Mutations in a helical minibinder against a DUF7344 domain-containing protein

The starting design is a 69-residue minibinder whose two helices, joined by a loop, lie against a DUF7344 domain-containing protein from Natrialbaceae. All structures and binding effects described here are computed, and none has been measured.

Target sequence: MNQGGNALLSALANRYSRSVIAYFRNTTEDHTSVDDIAAVLARRDHADETQIGIRLHHVVLPKLDAVGIVDYDSRTKTVRYHGHSQLEHLEESLFEFGSKVSRRSE

Starting binder sequence: PPPSRESLERELRALLEDRRRLERQRRVLEEKRRRGSISPSDFRSSMMIVSNALAEAEREIEQVRRALA

This is the structural model for those sequences.
């Protein structure tokens, strides 16, 4: 059954979905909060952090959860990244992160 | 009632930036294919993602441009 492939294509058409994947691929941690992701993307894009957080919470993360790329707990606004086996076969530049992000790993 | 002109112009700018990024990524894929530095299977998968995202961006750009006209 290839329904996972079509859902993956649909999810990756969205620019914020690609940005969330890029975020996790450029950090050593596989879990964080929606607020942390929103802050990083807002700094990268010079955009409104609150609006990014709303979009992540209501649209982007539920969609990534549905395809199994993340586990999203909407009550705690926590995200755990799992990836997807098919992402391993995609060219790395598809998930470039535009600027260096501040990480708590330091 | 339709979205404000400012909102539509902001959205258009973001979509054009996304399209430009995707077009660069397509060129990277094509160069890697030419050099033989990407397997045919990985090229097809990556190109399918980029092509689908480009088609989506172009549809959205056209919709916003029509709303601004």
């Amino acid at each position: 059954m290839n329904q996972g492939g079509n859902a993956l294509l649909s999810a990756l058409a969205n620019r914020y979905s690609r940005s969330v994947i890029a975020y996790f691929r450029n950090t050593t941690e596989d879990h964080t909060s929606v607020d942390d992701i929103a802050a990083v993307l807002a700094r990268r894009d010079h955009a409104d952090e609150t609006q990014i957080g709303i979009r992540l919470h209501h649209v982007v993360l539920p969609k990534l959860d549905a395809v199994g790329i993340v586990d999203y707990d909407s009550r705690t606004k926590t995200v755990r990244y799992h990836g997807h086996s098919q992402l391993e076969h995609l060219e790395e530049s598809l998930f470039e992160f535009g600027s260096k992000v501040s990480r708590r790993s330091e | 009632p339709p979205p404000s002109r400012e909102s539509l112009e902001r959205e258009l700018r973001a979509l054009l930036e996304d399209r430009r990024r995707l077009e660069r990524q397509r060129r990277v894929l094509e160069e890697k294919r030419r050099r033989g530095s990407i397997s045919p299977s990985d090229f097809r998968s990556s190109m399918m993602i980029v092509s689908n995202a480009l088609a989506e961006a172009e549809r959205e750009i056209e919709q916003v441009r029509r709303a601004l006209a």

On binder helix 1, D18 lies against target R15 and forms a salt bridge with target R18. Binder Q25 touches target S93 and L94 and hydrogen-bonds to the S93 backbone. Binder L29, K32 and the loop residue I38 gather around target E91, with K32 making a salt bridge. On helix 2, binder D42 hydrogen-bonds to target H89, and binder S46 to the backbone of target E91. Binder M48, I49, V50 and A53 cover a nonpolar surface formed by target L9, L12, A13, L90 and L94. Each mutant is built on and compared with the current lead, the best design up to that point.

Mutant 1. Think of A to M at position 14, together with K to H at position 32, as a neutral change for predicted binding. Binder A14 only grazes target R15, and the longer methionine brushes target R15, Y16 and D45 without settling against them. Binder H32 stays against target E91 but replaces the lysine's salt bridge with a hydrogen bond. A new salt bridge joins binder E11 and target R15, so small gains and losses may cancel. The starting design remains the current lead.

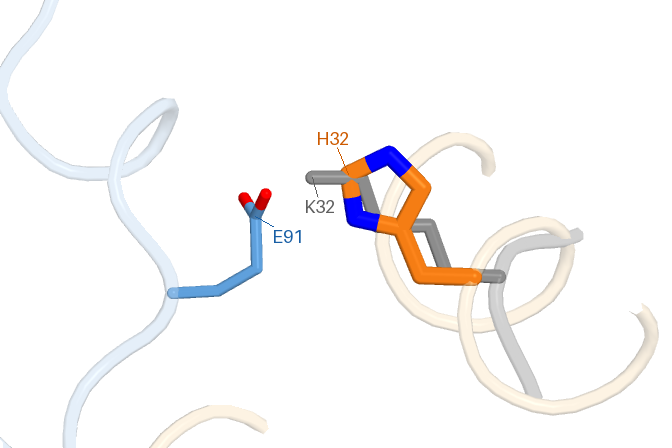
K to H at binder position 32 beside target E91, with the old side chain in gray, the new one in orange and target residues in blue. Each close-up shows one of several predicted models, with close polar atoms joined by dashes; some don't hold up in repeat predictions, and the text doesn't count them.

Mutant 2. If the binder undergoes R to E at position 13, its complex with the target is predicted to form more readily. Neither residue at this helix 1 position keeps a lasting contact with the target. Elsewhere, binder R10 gains a hydrogen bond to the backbone of target H46, binder I49 reaches target L94, and binder E60 forms a salt bridge with target R55. The effect appears indirect: a more negative binder may suit a site bearing target R15, R18 and R55. This mutant becomes the current lead.

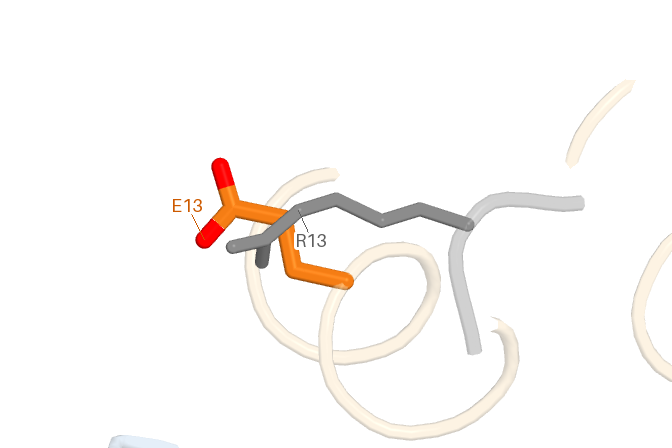
R to E at binder position 13, with no target residue near enough to be drawn.

Mutant 3. In silico, the mutant carrying D to E at position 42 has an affinity on par with the current lead. Binder D42 rests on target H89, whereas the glutamate, one methylene longer, lies against target L90 and E91. The binder's I49 contact with target L94 and its E60 salt bridge with target R55 are lost. Binder L22 now meets target R18, and binder R21 approaches the like-charged target R44. These rearrangements bring no net benefit, and D42 is kept.

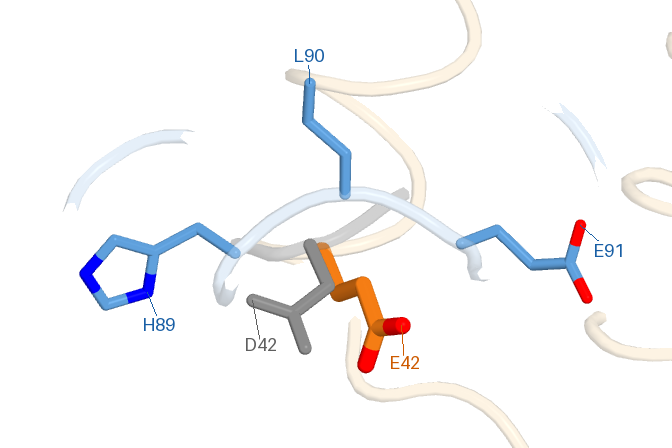
D to E at binder position 42, with target H89, L90 and E91.

Mutant 4. L to M at position 15, combined with D to S at position 18, weakens predicted binding. In the current lead, both helix 1 residues lie against target R15, and binder D18 also pairs with target R18. The methionine only skims R15, and the short, uncharged serine makes no persistent contact. Binder E11, K32 and E56 also lose contacts with target R55, E91 and A13, respectively. Removing an acid from beside two arginines is a plausible cause, although the two mutations are not tested separately. Neither is retained.

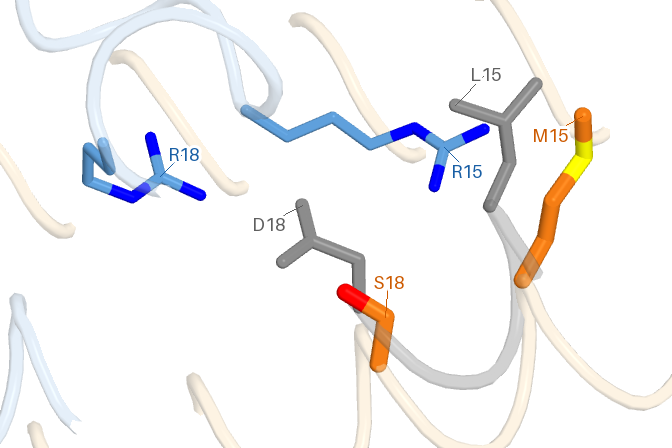
L to M at binder position 15 and D to S at position 18, with target R15 and R18.

Mutant 5. When R to F at position 21 is introduced into the current lead, modelled binding is greatly weakened. Binder R21, on helix 1, sits near the like-charged target R18, and phenylalanine removes that apparent repulsion while gaining contact with target L94. The hydrogen bond from binder Q25 moves from the backbone of target S93 to its side chain. These contacts look harmless or favorable and do not explain so large a loss. R21 stays.

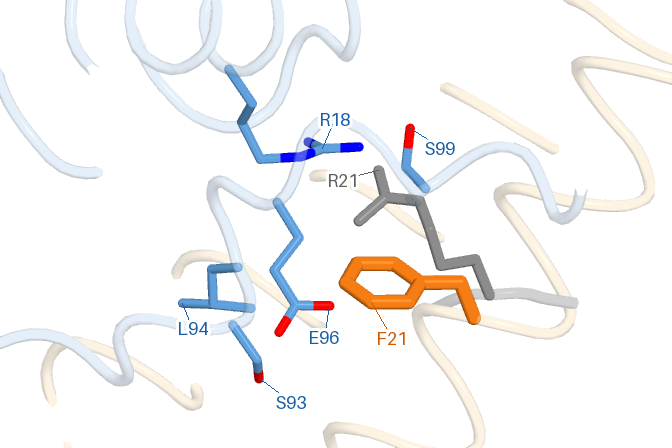
R to F at binder position 21, with target R18, S93, L94, E96 and S99.

Mutant 6. Think of D to N at position 42 as making no real difference to expected binding. Asparagine keeps the aspartate's contact with target H89 and adds a hydrogen bond to its backbone. Meanwhile, binder R10 leaves target H46, and binder L15 leaves target R15. Since aspartate, glutamate and asparagine perform alike here, neither the charge nor the exact length seems critical. The current lead is unchanged.

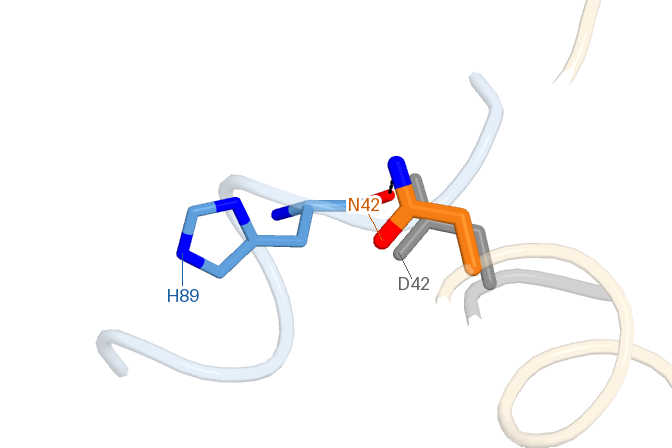
D to N at binder position 42, with target H89.

Mutant 7. If the binder undergoes Q to N at position 25 and N to A at position 52, the complex is expected to form more readily. The shorter amide of binder N25 still touches target L94 and hydrogen-bonds to the side chain of target S93, where glutamine used the backbone. On helix 2, binder N52 only brushes target L9 and A13, whereas A52 sits against L9. A methyl group plausibly suits this nonpolar surface better than an amide, but the gain cannot be assigned to either mutation alone. Although binder K32 loses its packing against target E91, the double mutant becomes the current lead.

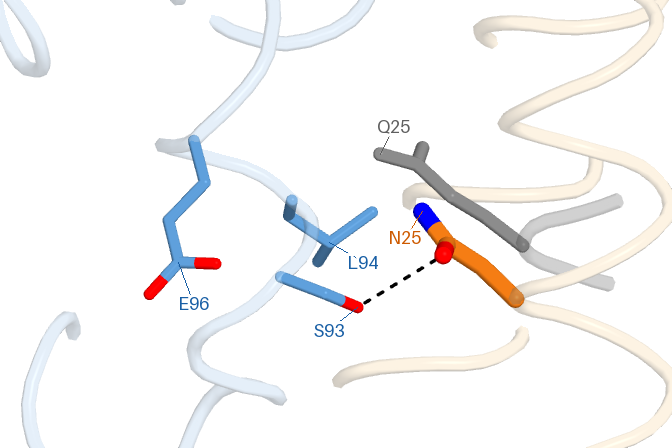
Q to N at binder position 25, with target S93, L94 and E96.

Mutant 8. In silico, the mutant with A to L at position 53 falls far below the current lead in affinity. Binder A53 lies directly against target A13. Leucine touches both target L12 and A13, but the binder shifts on the target, separating binder I49 from target L12 and binder R10 from target H46. The likely reason is that the helices approach too closely here to admit a larger side chain. A53 is kept.

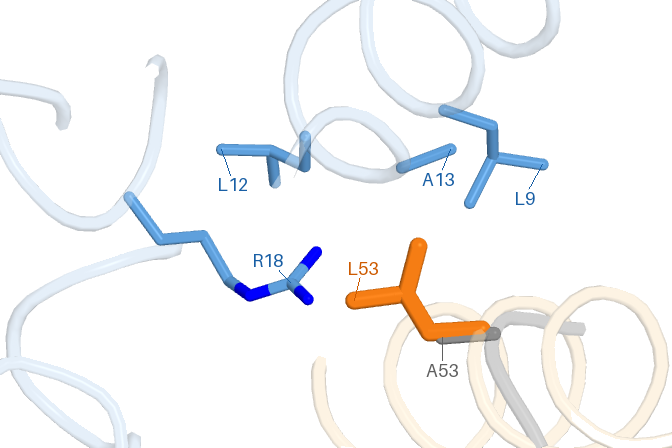
A to L at binder position 53, with the old binder laid onto the new pose and target L9, L12, A13 and R18 drawn.

Mutant 9. R to T at position 10 has essentially no effect on predicted binding. The long arginine on helix 1 lies against the target loop residue H46, which threonine hardly reaches. Binder K32 regains its packing against target E91. The H46 contact therefore seems dispensable, but the mutation offers no advantage and is not adopted.

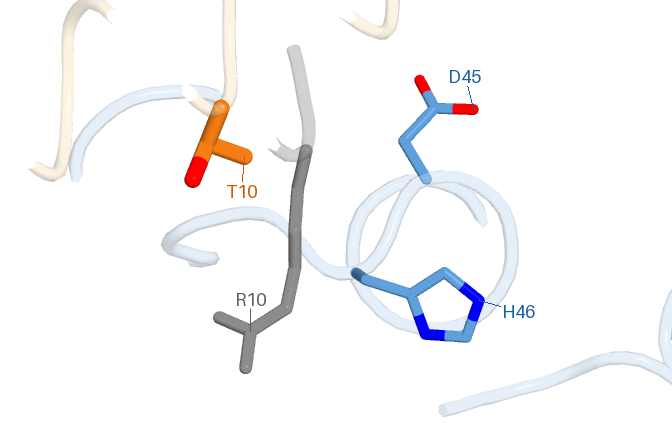
R to T at binder position 10, with target D45 and H46.

Mutant 10. When E to A at position 6 is introduced, computed binding is left essentially unchanged. Neither side chain, near the start of helix 1, engages the target consistently. Binder K32 again settles against target E91, and binder R10 loses target H46. Removing this peripheral charge appears to matter little, and the current lead stands.

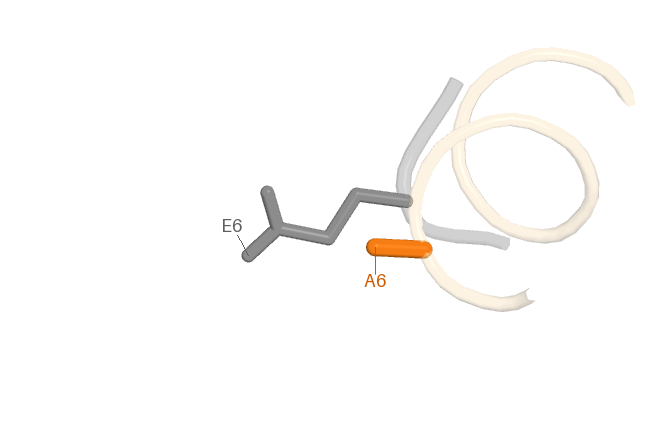
E to A at binder position 6, with no target residue within drawing range.

Mutant 11. Think of E to D at position 11 as neutral for predicted binding. Binder E11 forms a salt bridge with target R55, which the aspartate, presumably too short, does not maintain. Binder A14 gains a contact with target D45. Either this offsets the loss or the salt bridge contributes little, as is common for ion pairs exposed to water. E11 is retained.

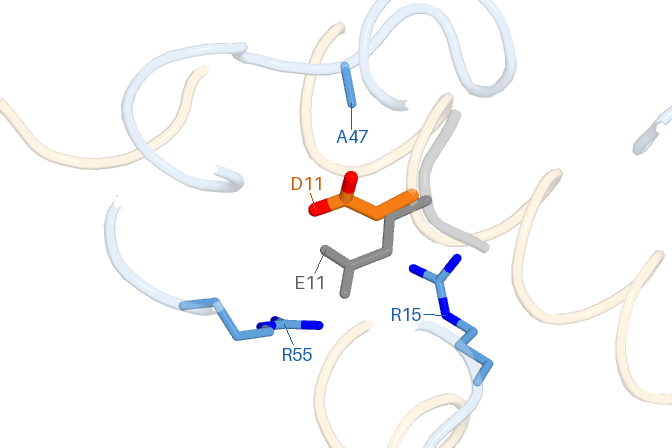
E to D at binder position 11, with target R15, A47 and R55.

Mutant 12. If the binder undergoes L to Y at position 22, the complex is predicted to form far less readily. Binder L22, on helix 1, makes only glancing contact with target R18 and L94. With tyrosine, the binder has no reliable modelled position on the target, so new contacts cannot be assigned. The larger ring may crowd the interface or disturb the binder's own packing, and a lightly contacting residue need not have room to grow. The mutation is discarded.

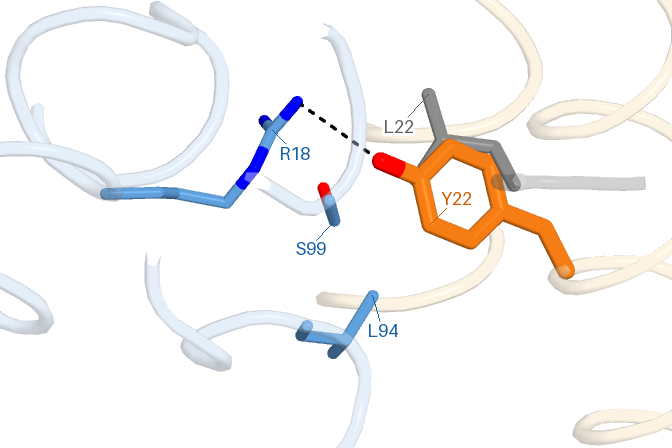
L to Y at binder position 22, with target R18, L94 and S99.

Mutant 13. In silico, the mutant with I to V at position 49 improves on the affinity of the current lead. This helix 2 residue sits among target L9, L12, L90 and L94, and valine touches all four, just as isoleucine does. The contacts alone thus do not account for the gain. A side chain one carbon smaller may fit the leucine cluster with less strain while remaining hydrophobic. This mutant becomes the current lead.

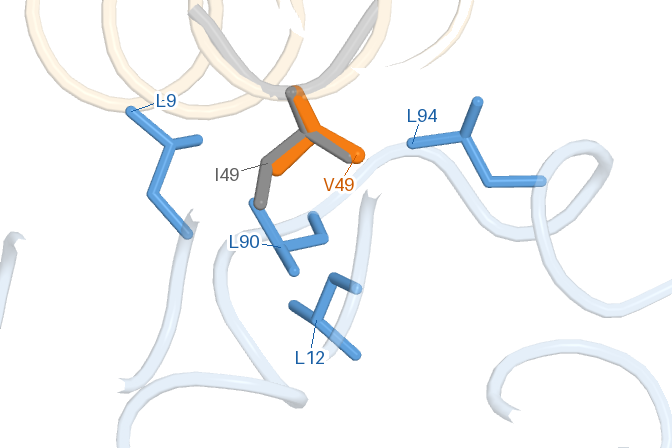
I to V at binder position 49, with target L9, L12, L90 and L94.

Mutant 14. D to Y at position 18, together with A to V at position 52, sharply weakens predicted binding. In the current lead, binder D18 engages target R15 and R18, and binder A52 rests on target L9. The mutant cannot be placed on the target with confidence. Tyrosine removes the charge needed for the salt bridge, and both mutations add bulk at the interface, so either or both could be responsible. Neither is carried forward.

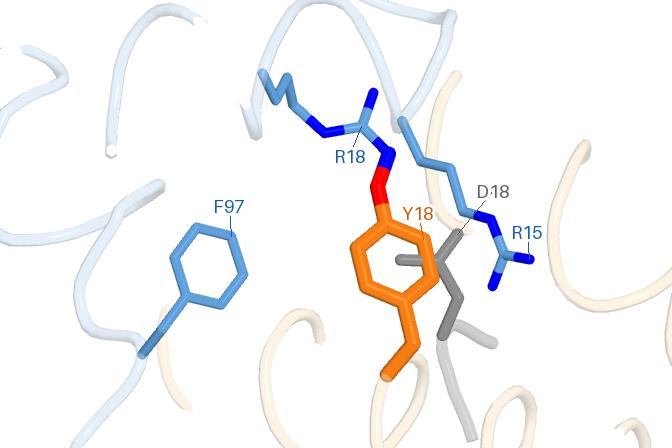
D to Y at binder position 18, with target R15, R18 and F97.

Mutant 15. When E to D at position 11 is introduced again, now into a lead containing V49, modelled binding stays about the same. The salt bridge to target R55 disappears as before, this time with no new contact elsewhere. This supports the inference that the ion pair adds little. The current lead keeps E11.

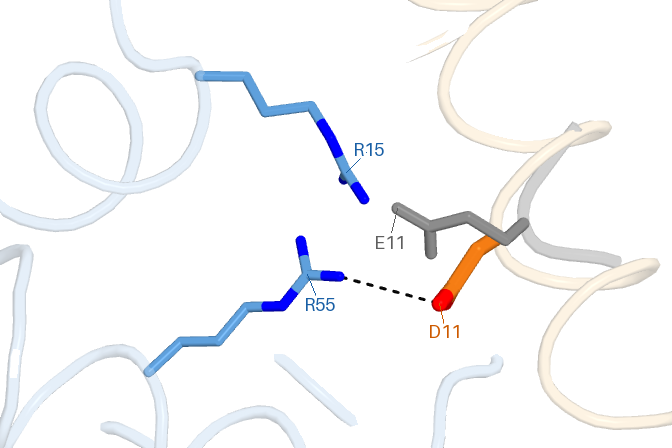
E to D at binder position 11, with target R15 and R55.

Mutant 16. Think of A to D at position 53 as a severe downgrade to predicted binding. The alanine's contact with target A13 gives way to a complex whose arrangement is too uncertain to interpret. Both leucine and aspartate fare badly here, which suggests a limit on size, and aspartate would also bring a charge against a nonpolar surface. A53 stays.

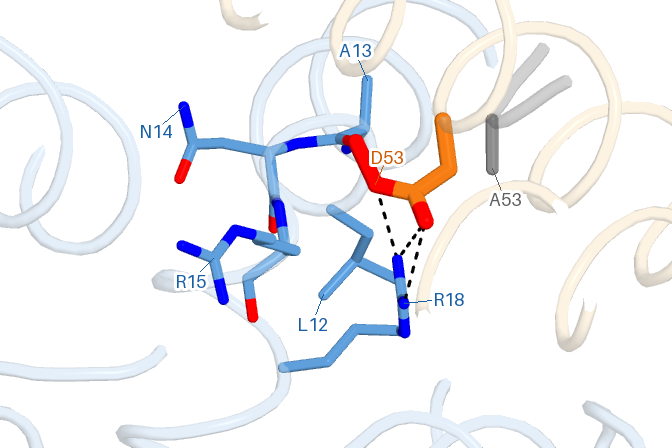
A to D at binder position 53, with target L12, A13, N14, R15 and R18.

Mutant 17. If the binder undergoes S to N at position 46, the complex is expected to form more readily. Binder S46, on helix 2, makes a hydrogen bond to the backbone of target E91. Asparagine preserves it, adds one to the backbone of target H89, and lies against target L90 and E91. An amide reaches farther than a hydroxyl and has separate donor and acceptor groups, which probably suits the exposed backbone around this target loop. The mutation is adopted.

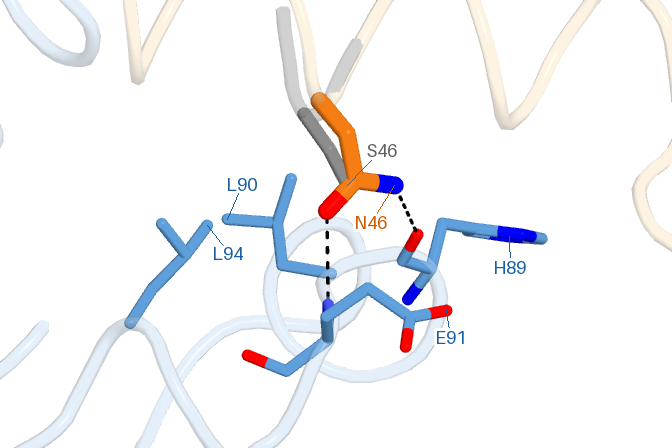
S to N at binder position 46, with target H89, L90, E91 and L94.

Mutant 17 is the best design overall, with a confidently modelled interface and far better predicted binding than the starting design. It carries R to E at position 13, Q to N at position 25, S to N at position 46, I to V at position 49 and N to A at position 52.

Final binder sequence: PPPSRESLERELEALLEDRRRLERNRRVLEEKRRRGSISPSDFRSNMMVVSAALAEAEREIEQVRRALA

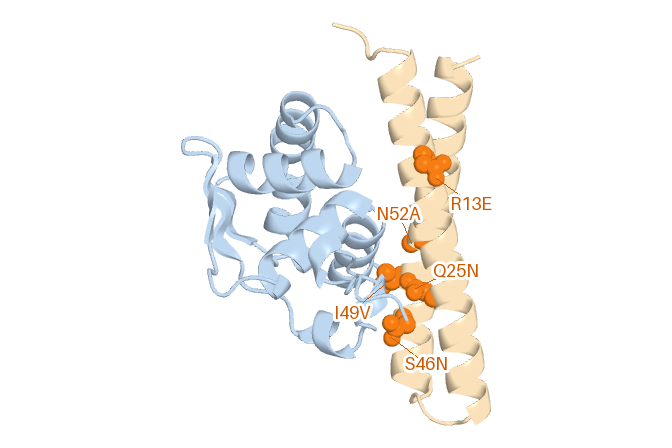
The whole final complex, with the target in pale blue, the binder in pale orange and the side chains that differ from the start as orange spheres.

Against this target, the predictions favor compact nonpolar side chains on binder helix 2: valine at 49 among target L9, L12, L90 and L94, and alanine at 53 against target A13. They favor asparagine at binder position 46, bonded to the backbone of target H89 and E91. Asparagine at 25, beside target S93, and alanine at 52, on target L9, are favored as a pair. Near the target's arginines, they support glutamate over arginine at binder position 13, and keeping D18 opposite target R15 and R18, although D18 is only ever changed alongside another residue. Binder positions 6, 10, 11 and 42 tolerate the substitutions tried, as do 14 and 32 when changed together. The predictions argue most strongly against anything larger than alanine at binder position 53, phenylalanine at 21, tyrosine at 22, and tyrosine at 18 combined with valine at 52.